# Side-chain swaps in a minibinder against ribosome-binding factor A

The starting design is a helical minibinder of 94 residues that lays its third helix across ribosome-binding factor A from Ignavibacteriota.

Target sequence: MSVRQEKISSLIQETLSNIFLQKVLDPELGLVTITKTKVTPDLKIAKVYLSVYEKDKRSYVLEHIESIKGFIRSELAKKVNLRYTPELQFYIDDTMDYVEKMNEIFNNLKDDSNKENEAN

Starting binder sequence: SDEERKAKLIEIKEKMEETADELKKFIKMFKDGEKDIDIEKLEQVLDKLEELINEFDALVKEDDEFFQAVLKAGKIYLSHGNQLIVLIERRAAQ

Computed backbone of the complex, before any changes:
């Protein structure tokens, strides 16, 4: 991905994160975090990846976000000074399971160190 | 570089600590089960934030894969905490 694509992707991610916080956040939707945004080389599509705190709500969250996609894109267009506002595609980011596994490994190493100290 | 890693950690850790402090204030304020505030969810997110804050202190010398995994978890839970704060503040403004 080019430096220009990376800068545009970062701008869109930050802007969408604020839009989600200010205009989309709802108790029934739960906690939803944008973890990554990738703009295609032609800058026509932004792929937006969502982490959903309550895993059983993933389908509901995705359906709701898709149902208001036009509103979200309109808000994005108001806030970014781009010649063309990309179309939005939303995907679920399920890599948090991997992140949690890495965190568990770290805590197990910590626990093993504590056990060695207690044995003495 | 280690200096770049340390700068990223300090910036995110400070934000996580600020968010954790605000969550603690709201938990104390609404401890008696005030209305529809989900204290259990606030406590769950706070507990995870504090765990990750402590892990950030140990993180500087870990390999890059582990560093990136913990940094990602910290950013996600920081976002969760901020969203809970906004939800509470909106309810209080009604």
């Amino acid at each position: 991905m080019s430096v220009r694509q990376e800068k545009i992707s970062s701008l869109i991610q930050e802007t969408l994160s604020n839009i989600f916080l200010q205009k989309v956040l709802d108790p029934e939707l739960g906690l939803v975090t944008i973890t990554k945004t990738k703009v295609t080389p032609d800058l026509k599509i932004a792929k937006v990846y969502l982490s959903v705190y309550e895993k059983d709500k993933r389908s509901y969250v995705l359906e709701h976000i898709e149902s208001i996609k036009g509103f979200i894109r309109s808000e994005l267009a108001k806030k970014v000074n781009l010649r063309y506002t990309p179309e939005l595609q939303f995907y679920i980011d399920d890599t948090m399971d991997y992140v949690e596994k890495m965190n568990e490994i770290f805590n197990n190493l910590k626990d093993d160190s504590n056990k060695e100290n207690e044995a003495n | 570089s280690d200096e770049e890693r340390k700068a990223k950690l300090i910036e995110i850790k400070e934000k996580m600590e600020e968010t954790a402090d605000e969550l603690k204030k709201f938990i104390k304020m609404f401890k008696d089960g005030e209305k529809d505030i989900d204290i259990e969810k606030l406590e769950q997110v706070l507990d995870k934030l504090e765990e990750l804050i402590n892990e950030f202190d140990a993180l500087v010398k870990e390999d890059d894969e582990f560093f990136q995994a913990v940094l990602k978890a910290g950013k996600i839970y920081l976002s969760h905490g901020n969203q809970l704060i906004v939800l509470i503040e909106r309810r209080a403004a009604q």

The early part of helix 3, including binder F66 and A73, faces a target helix bearing V99 and M102. In the middle, binder I76 rests on target T35, while binder S79, H80 and Q83 hydrogen-bond to target T33. At the far end, binder V86 and L87 cover target L25. From helix 2, binder K41, Q44 and V45 reach the target loop containing Y53 and E54.

All structures and effects on binding here are a model's presumably reasonable guesses, not measurements. Each step makes one or more swaps in the current lead, the best binder so far, and is judged against it.

## Step 1: F66M

F66M is worth a look, because it is predicted to improve binding greatly. Phenylalanine at this early position in helix 3 rests on target M102, whereas methionine also reaches I105 and F106. In this pose, its flexible chain may follow the hydrophobic face of the target helix better than a rigid ring. Binder helix 2 also gains contacts with target F106, N107 and K110, although binder Y77 leaves target M96. F66M is carried forward.

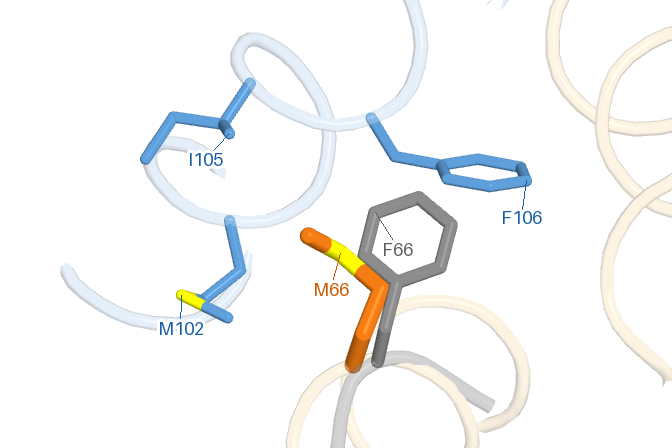
F66M beside target M102, I105 and F106, with the old side chain gray, the new one orange and target residues blue. Dashes in these pictures mark polar contacts in a single prediction; the text follows the consensus of the predictions, so the two can differ.

## Step 2: I76S

The likely effect of I76S is that predicted binding gets much weaker. Isoleucine in the middle of helix 3 sits against target T35 and M96, which serine only grazes. The binder shifts, and helix 2 loses its hold on target Y53 and E54. A small polar group probably cannot fill the space that isoleucine occupies, so I76 stays.

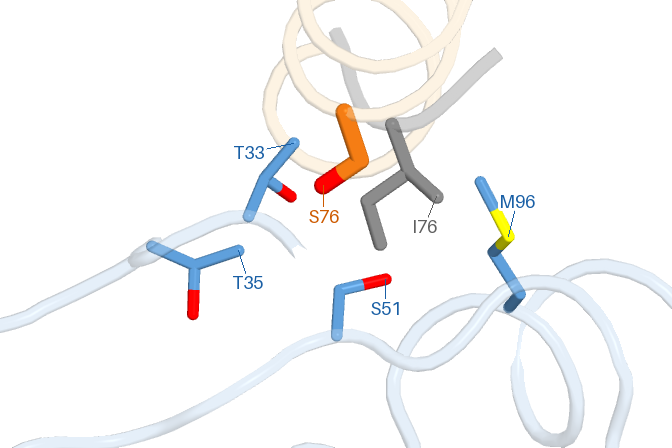
I76S with target T33, T35, S51 and M96.

## Step 3: E51R, L52A, E55D and V86M

Were the binder to take on E51R, L52A, E55D and V86M, the expected result would be a large loss of binding. Beforehand, E51, L52 and E55 of helix 2 lie along the target patch of N103, F106 and N107, and binder V86 covers target L21 and L25. The variant cannot be placed reliably on the target, and no single swap can be blamed. All four are dropped.

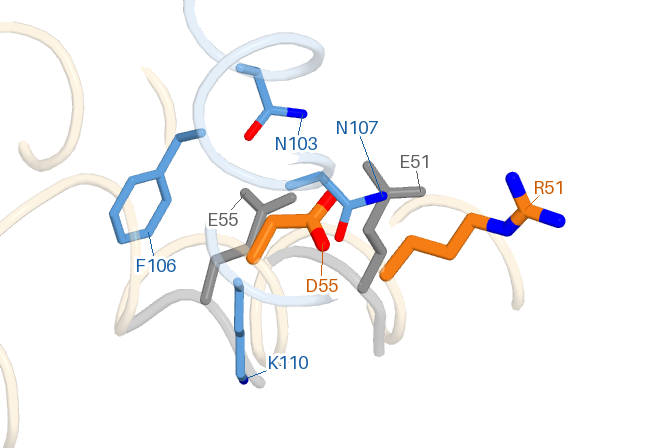
E55D and E51R, overlaid on the earlier pose, near target N103, F106, N107 and K110.

## Step 4: A73L

A73L merits attention, because it improves modelled binding. Alanine on helix 3 scarcely reaches target V99, while leucine lies against V99, E100 and N103. The larger hydrophobic side chain appears to fill spare room between the two helices. A73L joins F66M in the current lead.

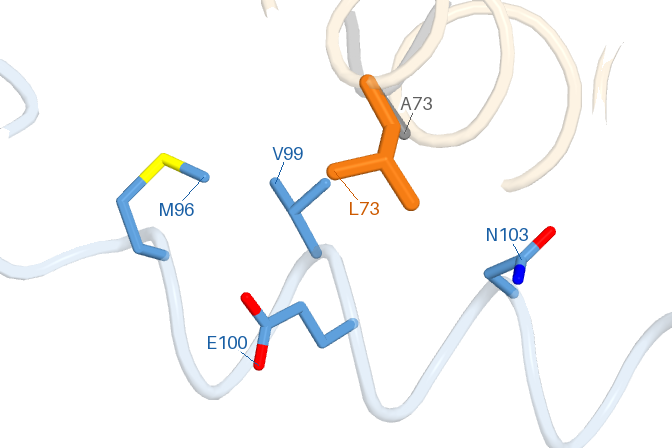
A73L with target M96, V99, E100 and N103.

## Step 5: V86M

The expected effect of V86M is that binding gets much weaker. Near the end of helix 3, valine touches both target L21 and L25. Methionine keeps only L21, although binder L87 gains target D26. A short, branched side chain seems to fit this pair of leucines better than a long one, even when both are hydrophobic. V86 stays.

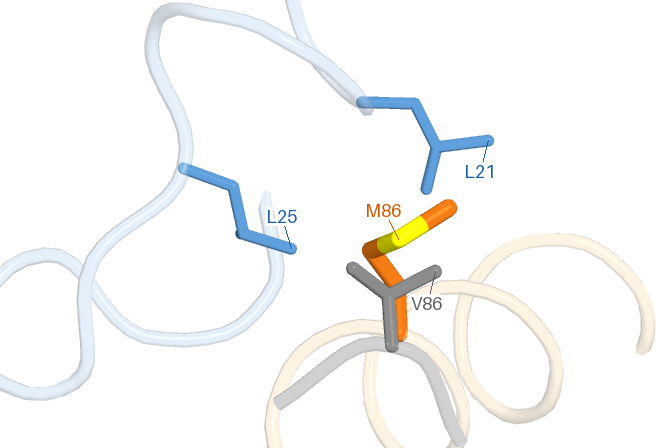
V86M beside target L21 and L25.

## Step 6: E55F

Were the binder to take on E55F, the predicted result would be a loss of binding. Glutamate on helix 2 leans on target F106 and N107 and hydrogen-bonds to the latter. Phenylalanine instead meets target I105 and L109 in a shifted pose, and hydrogen bonds to target N103 and Y98 disappear too. The new hydrophobic contact apparently does not repay those losses, and E55 stays.

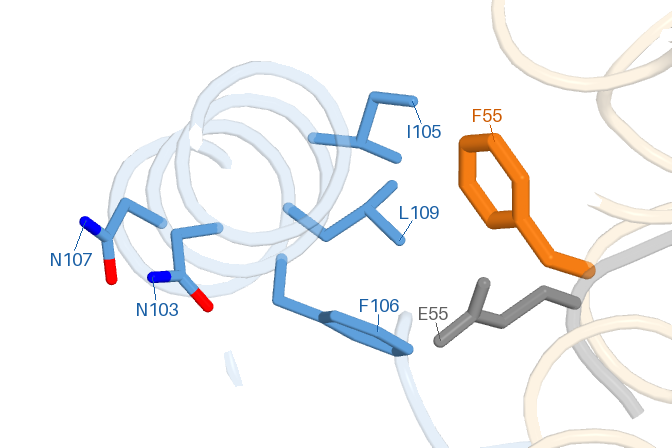
E55F with target N103, I105, F106, N107 and L109.

## Step 7: E51M

E51M is worth examining, because it is computed to impair binding. Glutamate on helix 2 hydrogen-bonds to target N103, whereas methionine settles against target M102 and F106. The binder moves, separating its E62 from target F106 and its E65 from target Y98. Here too, trading a polar contact for a hydrophobic one may unsettle the neighbors. The swap is discarded.

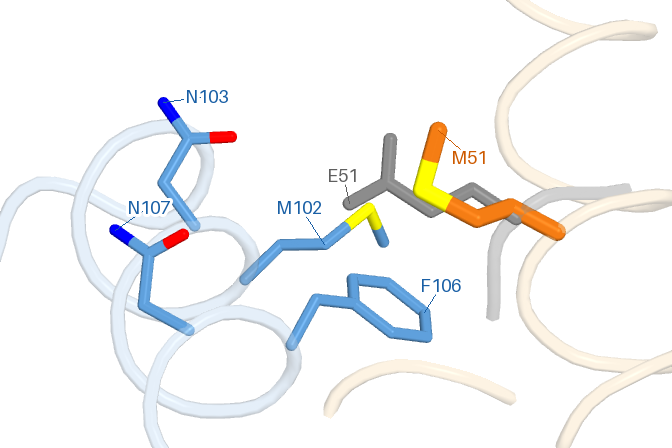
E51M with target M102, N103, F106 and N107.

## Step 8: V70L

The likely effect of V70L is that modelled binding gets neither stronger nor weaker. Both side chains reach from helix 3 to target N103 and F106, so the extra carbon finds no new partner. The current lead keeps V70.

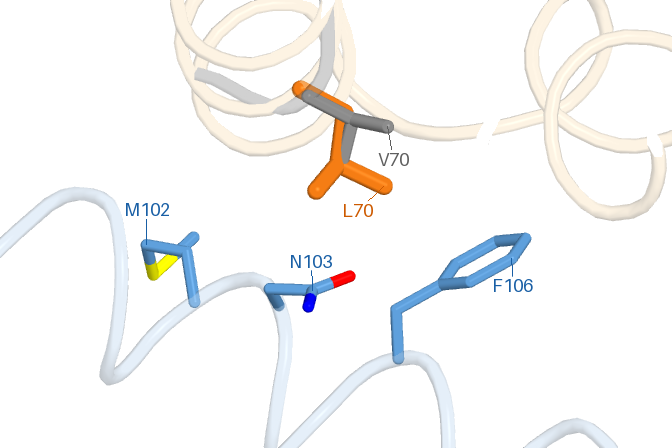
V70L beside target M102, N103 and F106.

## Step 9: L84R

With L84R, the computed result would be a large loss of binding. Leucine on helix 3 lies against target L31. Arginine does too, but the pose shifts: helix 2 releases target Y53 and E54, while binder I27 meets target L31 and Y53. A longer, charged side chain is plausibly a poor match for this hydrophobic spot. L84 stays.

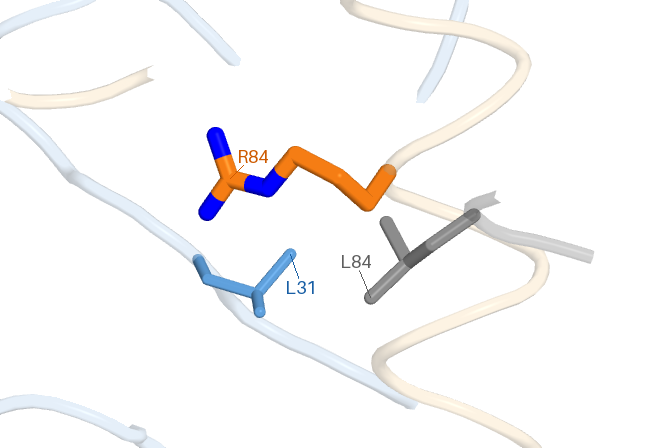
L84R beside target L31, with the old binder overlaid on the new pose.

## Step 10: A58W, E65Y, V70L and Q83K

The set A58W, E65Y, V70L and Q83K deserves a look, because it is predicted to impair binding severely. Binder A58 on helix 2 skims target F106 and K110, and binder E65 hydrogen-bonds to target Y98, but neither aromatic replacement finds a lasting contact. In the shifted pose, binder L70 meets target V99. Binder K83 keeps glutamine's bond to the target V32 backbone but loses the one to T33. The lost hydrogen bonds may matter, though the swaps cannot be judged separately. None is kept.

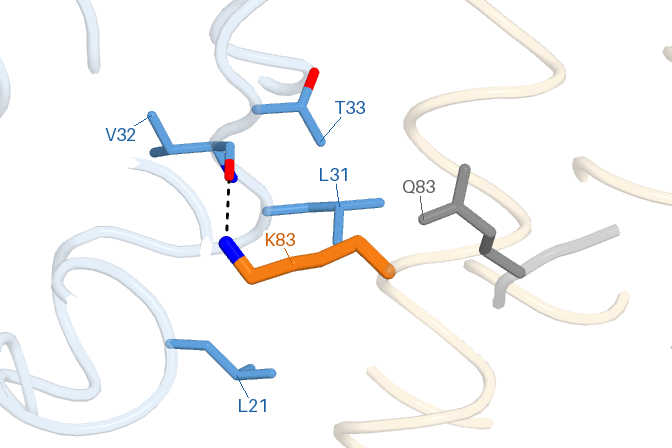
Q83K with target L21, L31, V32 and T33, the old binder overlaid on the new pose.

## Step 11: I10L, D21N, M66F and N82F

The predicted effect of I10L, D21N, M66F and N82F together is that binding gets stronger. Positions 10 and 21 on helix 1 make no stable target contact before or after, and position 82 on helix 3 loses a faint touch on target L21. Restoring binder F66 keeps target M102 and F106 and exchanges I105 for V99.

The pose also shifts. Helix 2 releases target Y53 and E54, while on helix 1, binder K13 and E17 hydrogen-bond to target N103 and binder K24 meets target Y53. The same helix 2 contacts vanish in steps 2, 9 and 10, so their loss alone does not decide an outcome. Contacts at the swapped positions do not explain the gain, and no single swap earns the credit. All four enter the current lead, undoing F66M.

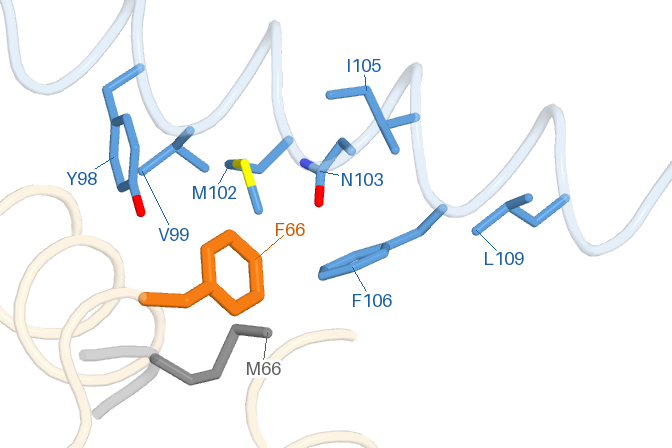
M66F with target Y98, V99, M102, I105 and F106.

## Step 12: K72L

Were the binder to take on K72L, the expected result would be essentially no change in binding. Lysine on helix 3 forms a salt bridge with target D93 and a hydrogen bond to T95, while leucine rests against target T35 and T95. The new packing may offset the lost polar contacts, which often add little when exposed to water. K72 stays.

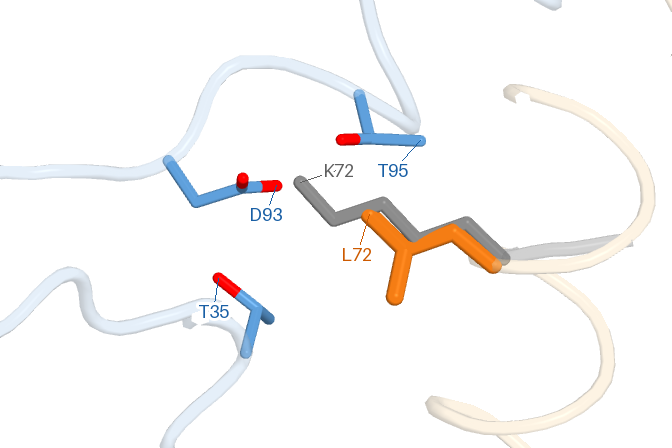
K72L with target T35, D93 and T95.

## Step 13: S79N

S79N is worth noting, because it hardly moves predicted binding. From the middle of helix 3, serine and asparagine both touch and hydrogen-bond to target T33, which binder I76 now also contacts. Either small polar side chain seems able to do the job, and S79 is retained.

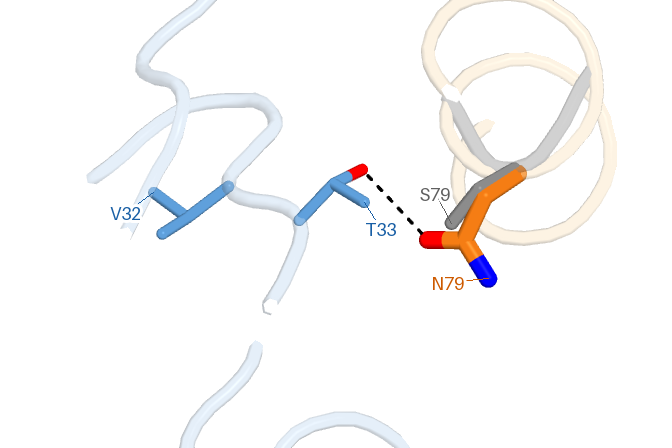
S79N beside target V32 and T33.

## Step 14: F66Y

The likely effect of F66Y is that computed binding gets neither stronger nor weaker. Tyrosine keeps target M102 and F106, gives up V99 and adds a hydrogen bond to N103. Binder K13 meanwhile loses its own bond to that asparagine, so gains and losses may cancel. F66 stays.

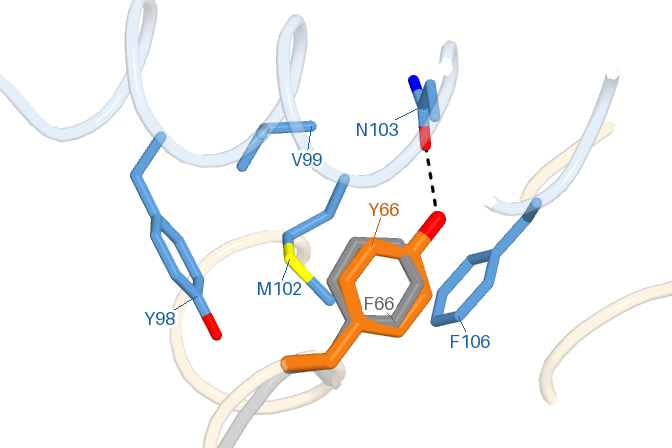
F66Y with target Y98, V99, M102, N103 and F106.

## Step 15: L84Y

Were the binder to adopt L84Y, the modelled result would be a large loss of binding. In the current lead, leucine only brushes target L31. Tyrosine makes fuller contact there, while binder L87 leaves target D26. These small changes do not explain so large a drop, though the arginine and tyrosine results together suggest little tolerance for bigger, more polar side chains. L84 stays.

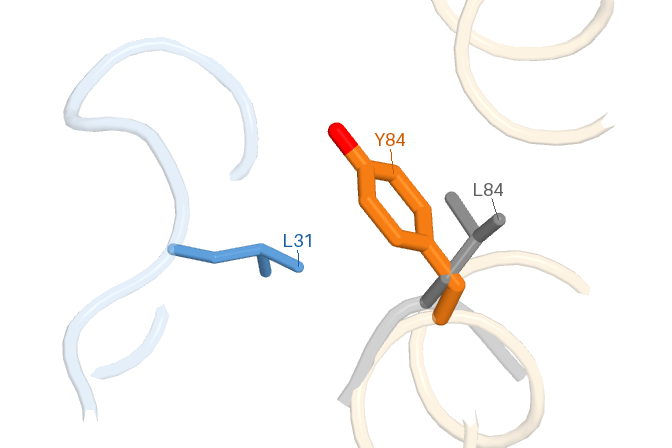
L84Y beside target L31.

## Step 16: A69L, I76D, H80S and Q83I

The set A69L, I76D, H80S and Q83I is worth a look, because it is expected to impair binding greatly. In the current lead, these helix 3 positions span the interface: A69 meets target Y98, I76 meets target T35 and S51, and H80 and Q83 hydrogen-bond to target T33. The variant has no dependable pose. Putting a charge at a packing site while replacing hydrogen-bonding residues could be responsible, but each swap's share is unknown. All are dropped.

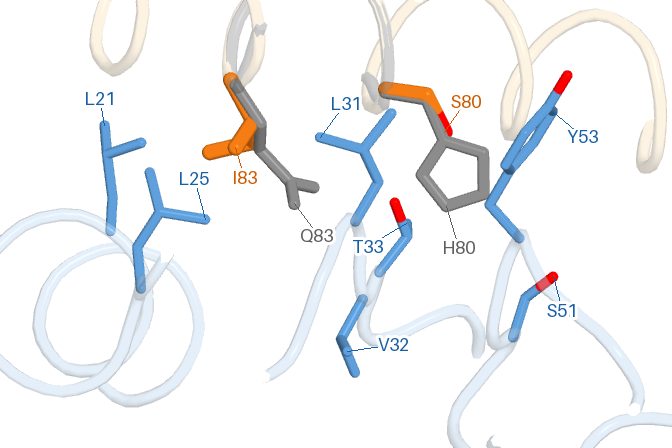
Q83I and H80S, overlaid on the earlier pose, with target L25, L31, V32, T33 and Y53.

## Step 17: A69L

The predicted effect of A69L alone is that binding gets much weaker. Alanine sits against target Y98, whereas leucine loses that contact and only skims T95 and V99. Binder F66 and V70 both leave target V99, and binder K24 leaves target Y53. The added bulk probably keeps the helices from approaching closely, which may also contribute to the outcome of step 16. A69 stays.

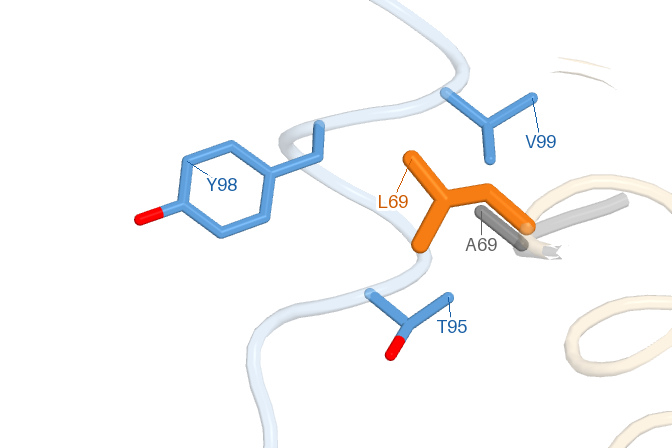
A69L with target T95, Y98 and V99.

## Step 18: L73I

Were the binder to take on L73I, predicted binding would remain about the same. Isoleucine keeps leucine's contacts with target M96 and V99 and adds T95, while binder E17 loses its hydrogen bond to target N103. The site seems to accept hydrophobic bulk with either branching pattern. L73 is retained.

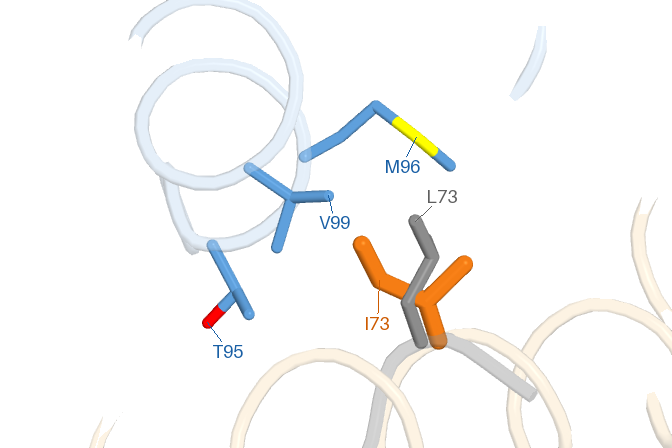
L73I with target T95, M96 and V99.

## The final design

The best design overall is the lead from step 11, which differs from the start by I10L, D21N, A73L and N82F. It is predicted to bind far better than the starting design, and its interface is modelled with confidence.

Final binder sequence: SDEERKAKLLEIKEKMEETANELKKFIKMFKDGEKDIDIEKLEQVLDKLEELINEFDALVKEDDEFFQAVLKLGKIYLSHGFQLIVLIERRAAQ

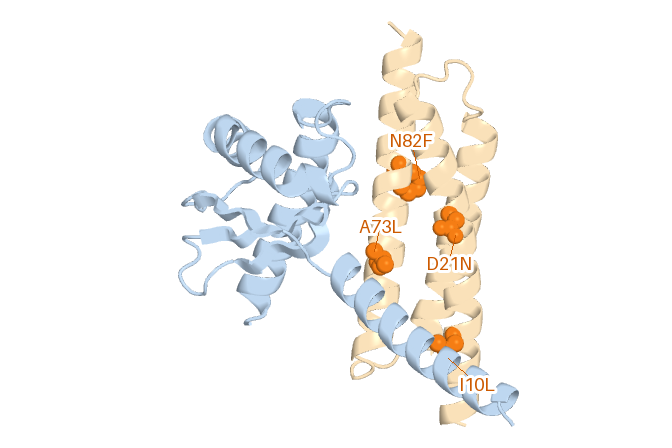
The final complex, with the target pale blue, the binder pale orange and side chains that differ from the start as orange spheres.

## What this target wants from a binder

The predictions favor an interface carried by binder helix 3. Against the target helix bearing M96, Y98, V99, M102 and F106, they favor a small alanine at binder position 69 and leucine or isoleucine at 73. Position 66 suits a large, mostly nonpolar side chain: methionine does better in the starting design, while phenylalanine and tyrosine are comparable in the final one.

Along the target strands, the favored binder has hydrophobic I76 against target T35, and S79, H80 and Q83 hydrogen-bonding to target T33, although H80 and Q83 are never changed alone. Farther along, the predictions favor binder L84 beside target L31 and compact binder V86 against target L21 and L25. Helix 1 supports the final pose through target N103, Y53 and E54. Leucine at binder position 70 or 72 and asparagine at 79 are tolerated where tried singly.

The predictions disfavor added bulk at binder position 69, a small polar residue at 76, larger and more polar residues at 84, and methionine at 86. While helix 2 faces the target, they also disfavor hydrophobic replacements for its hydrogen-bonding E51 and E55.